Swaps in an antibody Fv against YajC

A lysine sits in a loop between a helix and a strand of YajC, a subunit of the Sec translocon accessory complex, here from Gemmatimonadota. Its side chain offers a binder both a positive tip and a hydrocarbon stem. Every structure and binding outcome below is a computed prediction, and none comes from an assay.

Target sequence: MLFGGLFAIFYFLLIRPQKKQQKAHDQMVKSLTKGDEIVTVGGVVGNVIHLTEDRITIKTAGDTRIEIDRAKIGRRLSGGD

Starting Fv: VH: DVQLQESGPGLVKPSQSLSLTCTVTGYSITRVYNWNWIRQFPGNKLEWMGYILDEEDTDYNPSLKSRISITRDTSKNQFFLQLNSVTTEDTATYYCAIFQYRFHYWGQGTLVTVSA VL: DIVLTQSPTIMSVSPGEKVTLTCSASSSVYDGLLYWYQQKPGSSPKVWIYSTSNLASGVPARFSGSGSGTSYSLTISSMEAEDAASYFCLQISDDTRTFGGGTKLELK

Folding the sequences together gives this model.
């Protein structure tokens, strides 16, 4: 009884937030379109110019084109302001 | 802040070409590719016309594809709309805009009337 | 090509009433790329709801969005005078953007 309640508390505090974050990240990667600005896991910043099922090509500040594994997309930048 | 400003002639004769300029301040057009032209007809209907990502990657509304061209001049931080062979049906308010994830920025719009 | 249909073209609503605006797509669209715009006379459109259900900055909490596939809606839980405006849906695909025809929301 006590251990079941403690496990439920840890689940909602620790595990559930992680799963929500991963799901949100997966949805973000799926919704990427040309023009979106992203940061890779390794910290490279660029704009999406081409997408395939497995790969995304970004253009960096030096007009360099880099092909990135979709699994290595870190976050999408908000842009503007 | 990012600001977009449309400019060009407000009156164009039928069969001529409509040419508009969007001047961008506060942001470089080379860092964000998604530079759009949209128009709004007198009945409030909005129509996406096209965008430019760079000189090699432009996408146009299929209904306009035969007569539209969108280009840019990165040295002036401007991008341009050309619409050929206009008719009175092209009378509208023309906007330039960014569509960037959850932040969308629009110019104030410029009315272009096509009339003899 | 995807067509977004918003009906009716004009809707009149009394203060305090619940409002539901609809946007129907001719084929399935991705809800992560479905947006709503508000436009008042003399002003440019403003993004109001992004990715079907996320309120843009400064949008009052009485607004909400929902939908999937071919059917999307914008809801105002209680109509206020400042909510009178035209509302447009927008879908973004790989190479096109499509606006709905809009619904003008008026205060009765």
């Amino acid at each position: 009884m006590l251990f079941g309640g403690l496990f439920a508390i840890f689940y909602f505090l620790l595990i559930r937030p992680q799963k929500k974050q991963q799901k949100a990240h997966d949805q973000m990667v799926k919704s990427l379109t040309k023009g979106d600005e992203i940061v890779t896991v390794g910290g490279v910043v660029g704009n999406v110019i081409h997408l395939t099922e497995d790969r995304i090509t970004i253009k960096t500040a030096g007009d360099t084109r880099i092909e990135i594994d979709r699994a290595k997309i870190g976050r999408r930048l908000s842009g503007g302001d | 802040d990012v600001q977009l400003q449309e400019s060009g002639p407000g009156l164009v004769k039928p069969s001529q070409s409509l040419s508009l300029t969007c001047t961008v301040t506060g942001y470089s057009i080379t860092r964000v590719y998604n530079w759009n032209w949209i128009r709004q007809f007198p009945g409030n209907k909005l129509e996406w016309m096209g965008y430019i990502l760079d000189e090699e990657d432009t996408d146009y509304n299929p209904s306009l594809k035969s007569r539209i061209s969108i280009t840019r001049d990165t040295s002036k931080n401007q991008f341009f709309l050309q619409l050929n062979s206009v008719t009175t049906e092209d009378t509208a308010t023309y906007y330039c805009a960014i569509f960037q994830y959850r932040f969308h920025y629009w110019g104030q719009g410029t009315l272009v009337t096509v009339s003899a | 090509d995807i067509v977004l249909t918003q009906s009716p073209t004009i809707m009149s609503v009394s203060p305090g009433e619940k409002v539901t605006l609809t946007c129907s797509a001719s084929s399935s669209v991705y809800d992560g790329l479905l947006y709503w715009y508000q436009q008042k006379p003399g002003s440019s459109p403003k993004v109001w709801i992004y990715s079907t259900s996320n309120l843009a900055s400064g949008v009052p909490a009485r607004f909400s969005g929902s939908g999937s596939g071919t059917s999307y809606s914008l809801t105002i839980s209680s109509m206020e005078a400042e909510d009178a405006a035209s509302y447009f849906c927008l879908q973004i695909s790989d190479d096109t953007r499509t606006f709905g025809g809009g619904t003008k929301l008026e205060l009765k």

Binder residues carry HC or LC for the heavy or light chain, and unprefixed residues are the target's. Numbering is sequential along each chain. At the start, the lysine, Lys34, packs against HC Leu53 and pairs with HC Asp57. HC Asp54 pairs with Lys59 and Arg65, CDR-H3 lies along the target's C-terminal stretch, and CDR-L1 meets the helix. Each mutant is compared with the reference, the best design up to that point.

1. With HC Tyr33Val, the predicted affinity for the target stays about where it was. This CDR-H1 tyrosine only grazes Asn47, and the valine grazes Gly35. The backbone of HC Val32 gains a hydrogen bond to Asn47, while LC Tyr30 loses its packing on Ser31. The ring seems dispensable here, but the reference is unchanged.

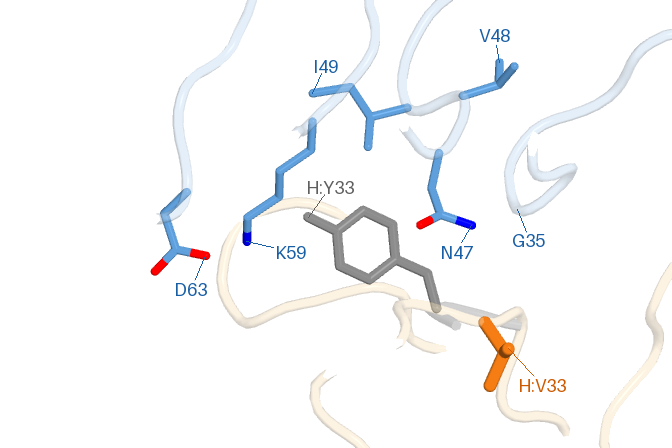
HC Tyr33Val near target Gly35 and Asn47, with the old side chain gray, the new one orange and target residues blue. Here and below, any dashes link polar atoms that lie close in one sampled model; the text counts only contacts that most of the models share.

2. What HC Asn34Tyr produces is weaker predicted binding. The asparagine, in CDR-H1, lightly touches Lys34 and Gly35, and the mutant cannot be placed on the target with confidence. A ring may be too bulky so close to this loop.

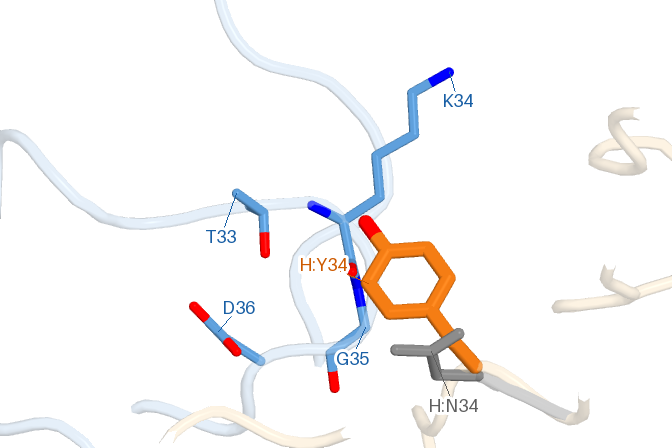
HC Asn34Tyr, laid onto the earlier design's pose, near target Lys34 and Gly35.

3. HC Asn34Ser with HC Phe103Leu appears beneficial to predicted binding. The serine keeps the light touch on Lys34 and Gly35, while in CDR-H3 the leucine packs on Gly79 instead of the phenylalanine's Ser78. Elsewhere, HC Val32 hydrogen-bonds through its backbone to Asn47, HC Gln100 bonds to the Lys34 backbone, and LC Ile92 packs on Thr33. Smaller side chains may let the Fv settle closer, though neither swap can be credited alone. This mutant becomes the reference.

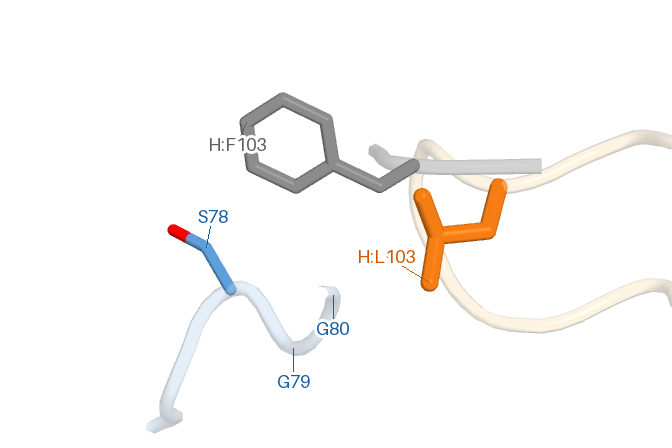
HC Phe103Leu beside target Ser78, Gly79 and Gly80.

4. For HC Leu53Tyr, the computed verdict is a large loss. The leucine, in CDR-H2, packs on Lys34 and Ile49, a good nonpolar match for a lysine stem and a branched hydrocarbon. With tyrosine, no reliable pose emerges, probably because the longer, rigid side chain does not fit between them.

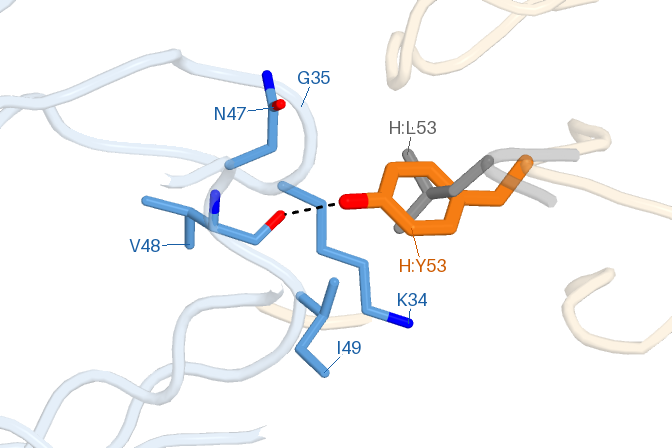
HC Leu53Tyr with target Lys34 and Ile49.

5. With HC Tyr27Arg and LC Arg97Leu, the predicted affinity falls. The CDR-H1 tyrosine packs on Gly80 and hydrogen-bonds to its backbone, whereas the CDR-L3 arginine just brushes Thr33 and Lys34. The mutant's placement is uncertain. Losing a ring that lies against glycine is the more obvious cost, but the two swaps are not separated.

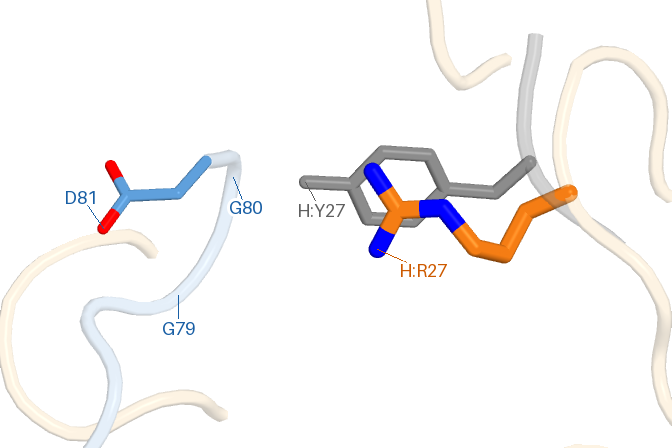
HC Tyr27Arg near target Gly79, Gly80 and Asp81.

6. HC Tyr33Gly gives weaker modelled binding. In the current reference the tyrosine skims Gly35, Asn47, Gly79 and Gly80, and the glycine mutant finds no dependable pose. Since valine was tolerated in the starting design, the position may simply need enough side chain to fill space or steady CDR-H1.

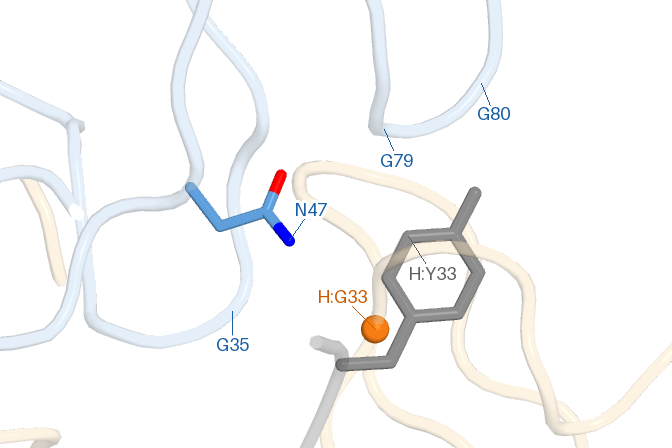
HC Tyr33Gly among target Gly35, Asn47, Gly79 and Gly80.

7. HC Tyr33Asn with HC Asp54Asn appears strongly detrimental to predicted binding. One swap replaces that same lightly touching ring with a small polar group, and the other removes the charge behind a CDR-H2 salt bridge to Lys59. The complex is no longer modelled with confidence. Either swap, or both, could be responsible.

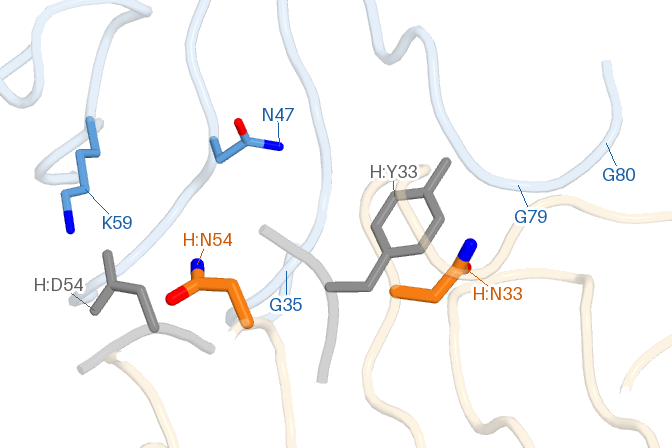
HC Tyr33Asn and HC Asp54Asn with target Gly35, Asn47, Lys59, Gly79 and Gly80.

8. For LC Tyr30Lys, the predicted verdict is neutral. The CDR-L1 tyrosine packs on Lys30 and Ser31 of the helix and hydrogen-bonds to the Gln27 backbone, while the lysine hardly reaches Lys30. Shedding these contacts costs little, which suggests they are peripheral. The reference keeps the tyrosine.

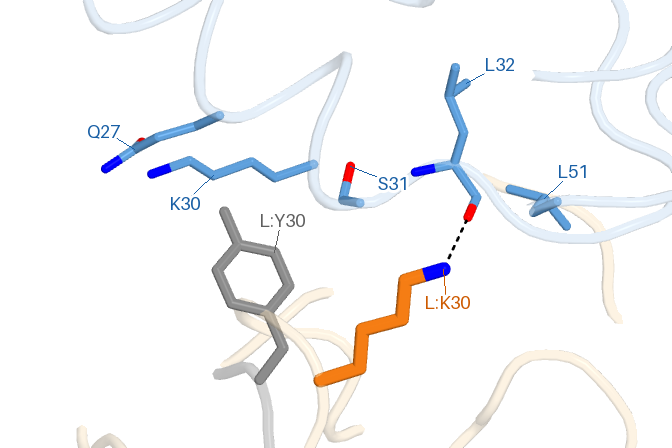
LC Tyr30Lys beside target Gln27, Lys30 and Ser31.

9. With HC Gly26Ser, the computed affinity is essentially unchanged. Neither residue makes steady contact with the target from this CDR-H1 position. HC Arg31 regains a salt bridge to Glu37 seen in the starting design, and HC Leu103 packs on Gly80, but these bring no clear advantage and the swap is not kept.

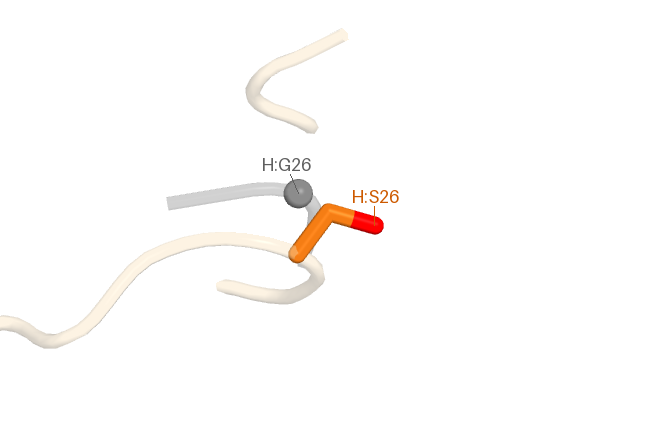
HC Gly26Ser, with no target residue close enough to be drawn.

10. Combining HC Asp54Ser and HC Tyr101Gly produces weaker predicted binding. The serine loses the salt bridge to Lys59 and has no steady partner. In CDR-H3, the tyrosine's packing on Arg76 dwindles to glancing contact with Asp36 and Arg76. HC Leu53 also comes off Ile49, though HC Gln100 gains a hydrogen bond to Thr33. Both mutants lacking the HC Asp54 charge fare worse, but each carries a second swap.

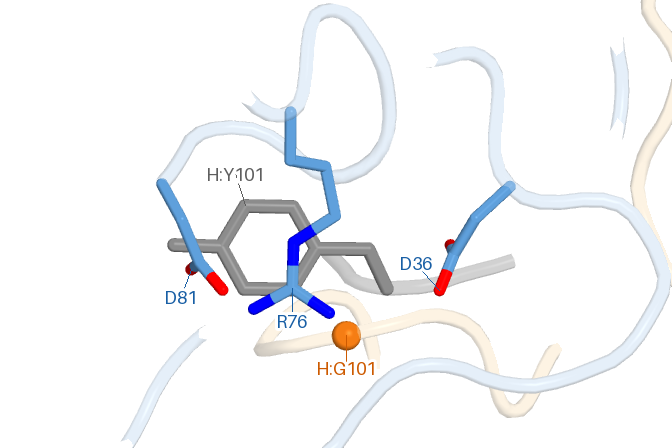
HC Tyr101Gly near target Asp36, Arg76 and Asp81.

11. HC Tyr51Phe appears beneficial to modelled binding. Both rings pack on Lys34 from CDR-H2, so the contacts do not explain the gain. One possibility is that the hydroxyl is partly buried without a good partner, and a plain ring suits the lysine's stem better. This mutant becomes the reference.

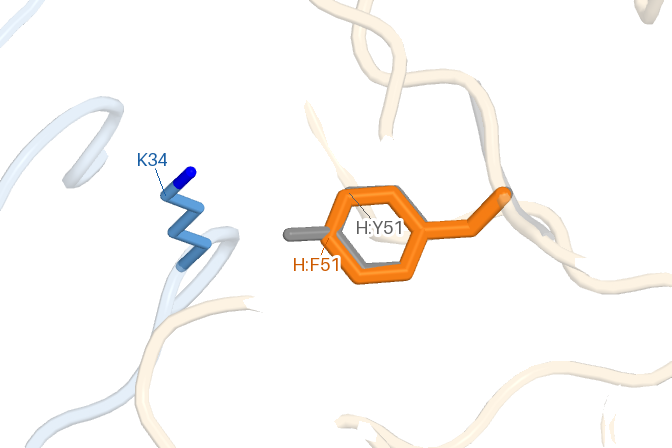
HC Tyr51Phe against target Lys34.

12. For HC Tyr105Glu, the computed verdict is little change. This CDR-H3 tyrosine hydrogen-bonds to the Asp81 backbone in the starting design, but has no steady target contact in the current reference. The glutamate has none either, and the reference stands.

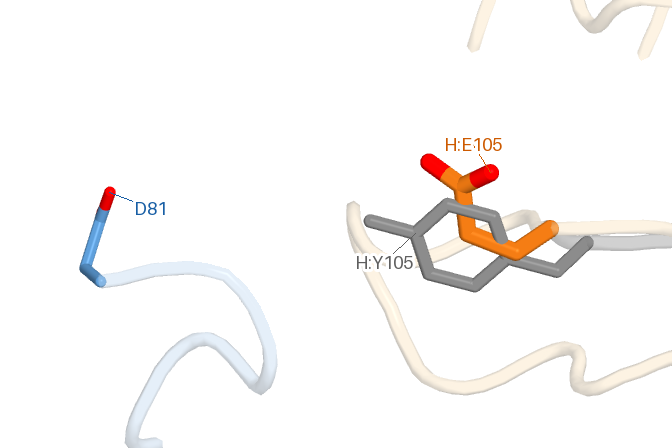
HC Tyr105Glu near target Asp81.

13. With HC Gln100Ala, the predicted affinity drops. The glutamine reaches from CDR-H3 to hydrogen-bond with the Lys34 backbone and with Asp36, packing on Gly35 and Asp36 as well. Alanine merely grazes Ser78 and Gly79, and new packing of LC Asp95 on Lys34 does not compensate. The amide's reach and ability to both donate and accept hydrogen bonds seem to matter here.

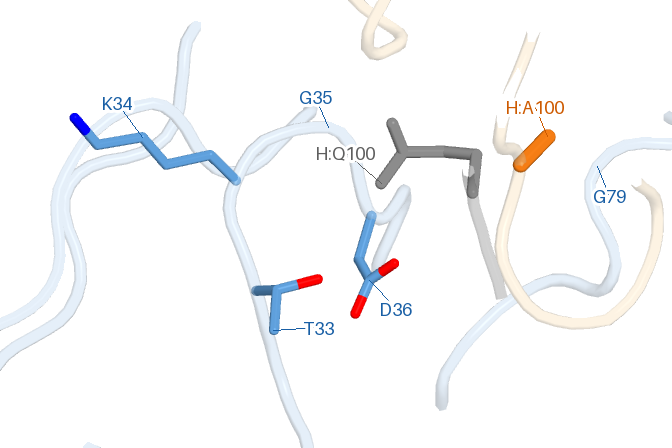
HC Gln100Ala beside target Lys34, Gly35, Asp36 and Gly79.

14. What LC Tyr30Trp and LC Arg97His produce together is weaker predicted binding. The tryptophan leaves the helix contacts for Leu51, the histidine loses the light touch on Thr33 and Lys34, and the whole pose shifts. HC Asp57 gains a salt bridge to Lys59 and HC Tyr101 trades Ser78 for Ser31, but HC Glu56 ends up near the like-charged Asp63. The HC Val32 bond to Asn47 and LC Ile92 packing on Thr33 are lost. The shift plausibly costs more than it gains, whichever swap drives it.

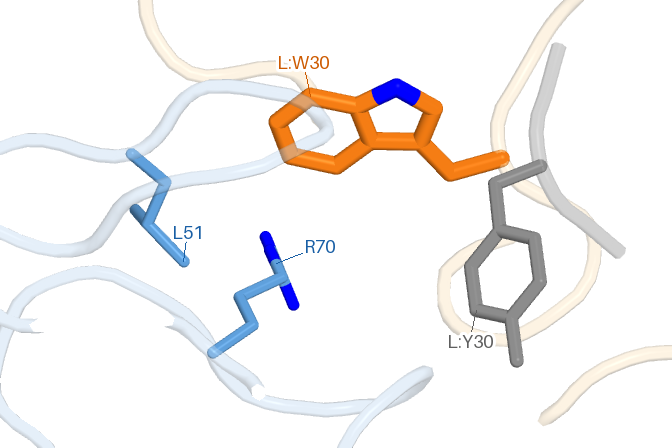
LC Tyr30Trp near target Leu51 and Arg70, with the old binder laid onto the new pose.

15. HC Glu56Pro with HC Tyr101Lys appears detrimental to predicted binding. The proline gives up a CDR-H2 salt bridge to Arg65 and scarcely touches it. The lysine preserves the tyrosine's packing on Arg76 and Ser78 and adds a hydrogen bond to the Leu77 backbone, but brings a positive charge close to Arg76. Both swaps look electrostatically unfavorable, and their shares are unknown.

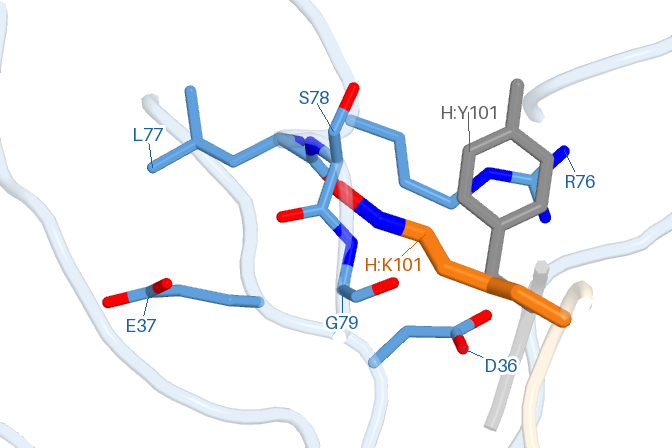
HC Tyr101Lys near target Arg76, Leu77 and Ser78.

16. For HC Asp57Glu, the predicted verdict is neutral. The aspartate in CDR-H2 now pairs with Arg65, and the glutamate keeps that salt bridge while adding packing on Ile49. Either length of acid seems to serve, and the reference retains aspartate.

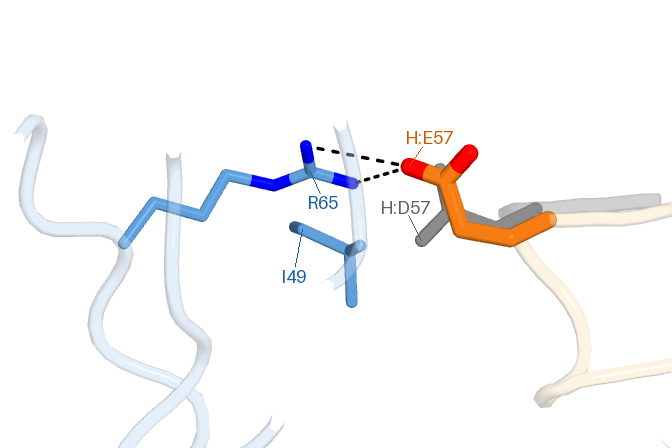
HC Asp57Glu with target Ile49 and Arg65.

17. With HC Val32Ser, the predicted affinity rises. The CDR-H1 valine packs on Asn47 and bonds to it through its backbone, whereas the serine only brushes Gly35, Glu37 and Asn47. Its neighbors take over: HC Arg31 forms a salt bridge to Glu37 and a backbone hydrogen bond to Asn47, and HC Tyr33 bonds backbone to backbone with Gly35. HC Gln100 loses its bond to the Lys34 backbone, and HC Tyr101 comes off Ser78. The smaller, polar residue may let CDR-H1 lie better along the strands. This mutant becomes the reference.

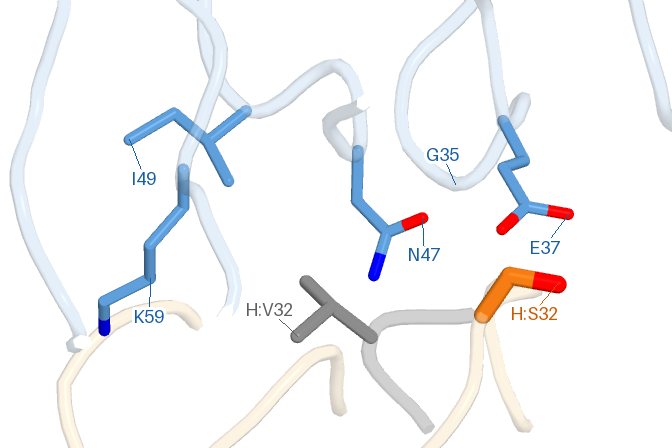
HC Val32Ser near target Gly35, Glu37 and Asn47.

The best design overall carries HC Val32Ser, HC Asn34Ser, HC Tyr51Phe and HC Phe103Leu. It is predicted to bind far better than the starting Fv, with moderate confidence in the modelled interface.

Final Fv: VH: DVQLQESGPGLVKPSQSLSLTCTVTGYSITRSYSWNWIRQFPGNKLEWMGFILDEEDTDYNPSLKSRISITRDTSKNQFFLQLNSVTTEDTATYYCAIFQYRLHYWGQGTLVTVSA VL: DIVLTQSPTIMSVSPGEKVTLTCSASSSVYDGLLYWYQQKPGSSPKVWIYSTSNLASGVPARFSGSGSGTSYSLTISSMEAEDAASYFCLQISDDTRTFGGGTKLELK

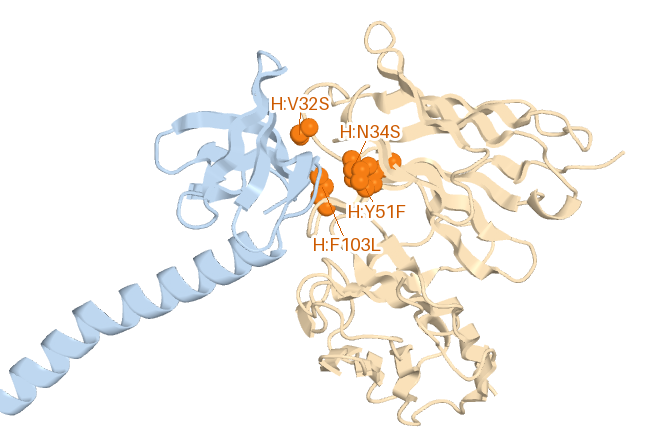
The whole final complex, with the target pale blue, the binder pale orange and side chains that differ from the start as orange spheres.

The predictions favor a binder that surrounds Lys34, with HC Phe51 and HC Leu53 packing against it and HC Asp59 and LC Asp95 meeting its charge. They favor an acidic CDR-H2, where HC Asp54 pairs with Lys59, and HC Glu56 and HC Asp57 with both Lys59 and Arg65. Along Gly35, Asp36, Glu37 and Asn47, the preferred partners are the amide of HC Gln100, the positive charge of HC Arg31 and the CDR-H1 backbone, with small residues at HC 32 and HC 34. HC Tyr101 lies against Arg76, and HC Leu103 against Gly79 and Gly80.

The clearest things to avoid, by these predictions, are tyrosine at HC 34 or HC 53, glycine at HC 33 and alanine at HC 100. Removing CDR-H2 acids, placing a positive charge beside Arg76, and replacing HC Tyr27, HC Tyr101 or LC Arg97 also look risky, although that evidence comes only from paired swaps.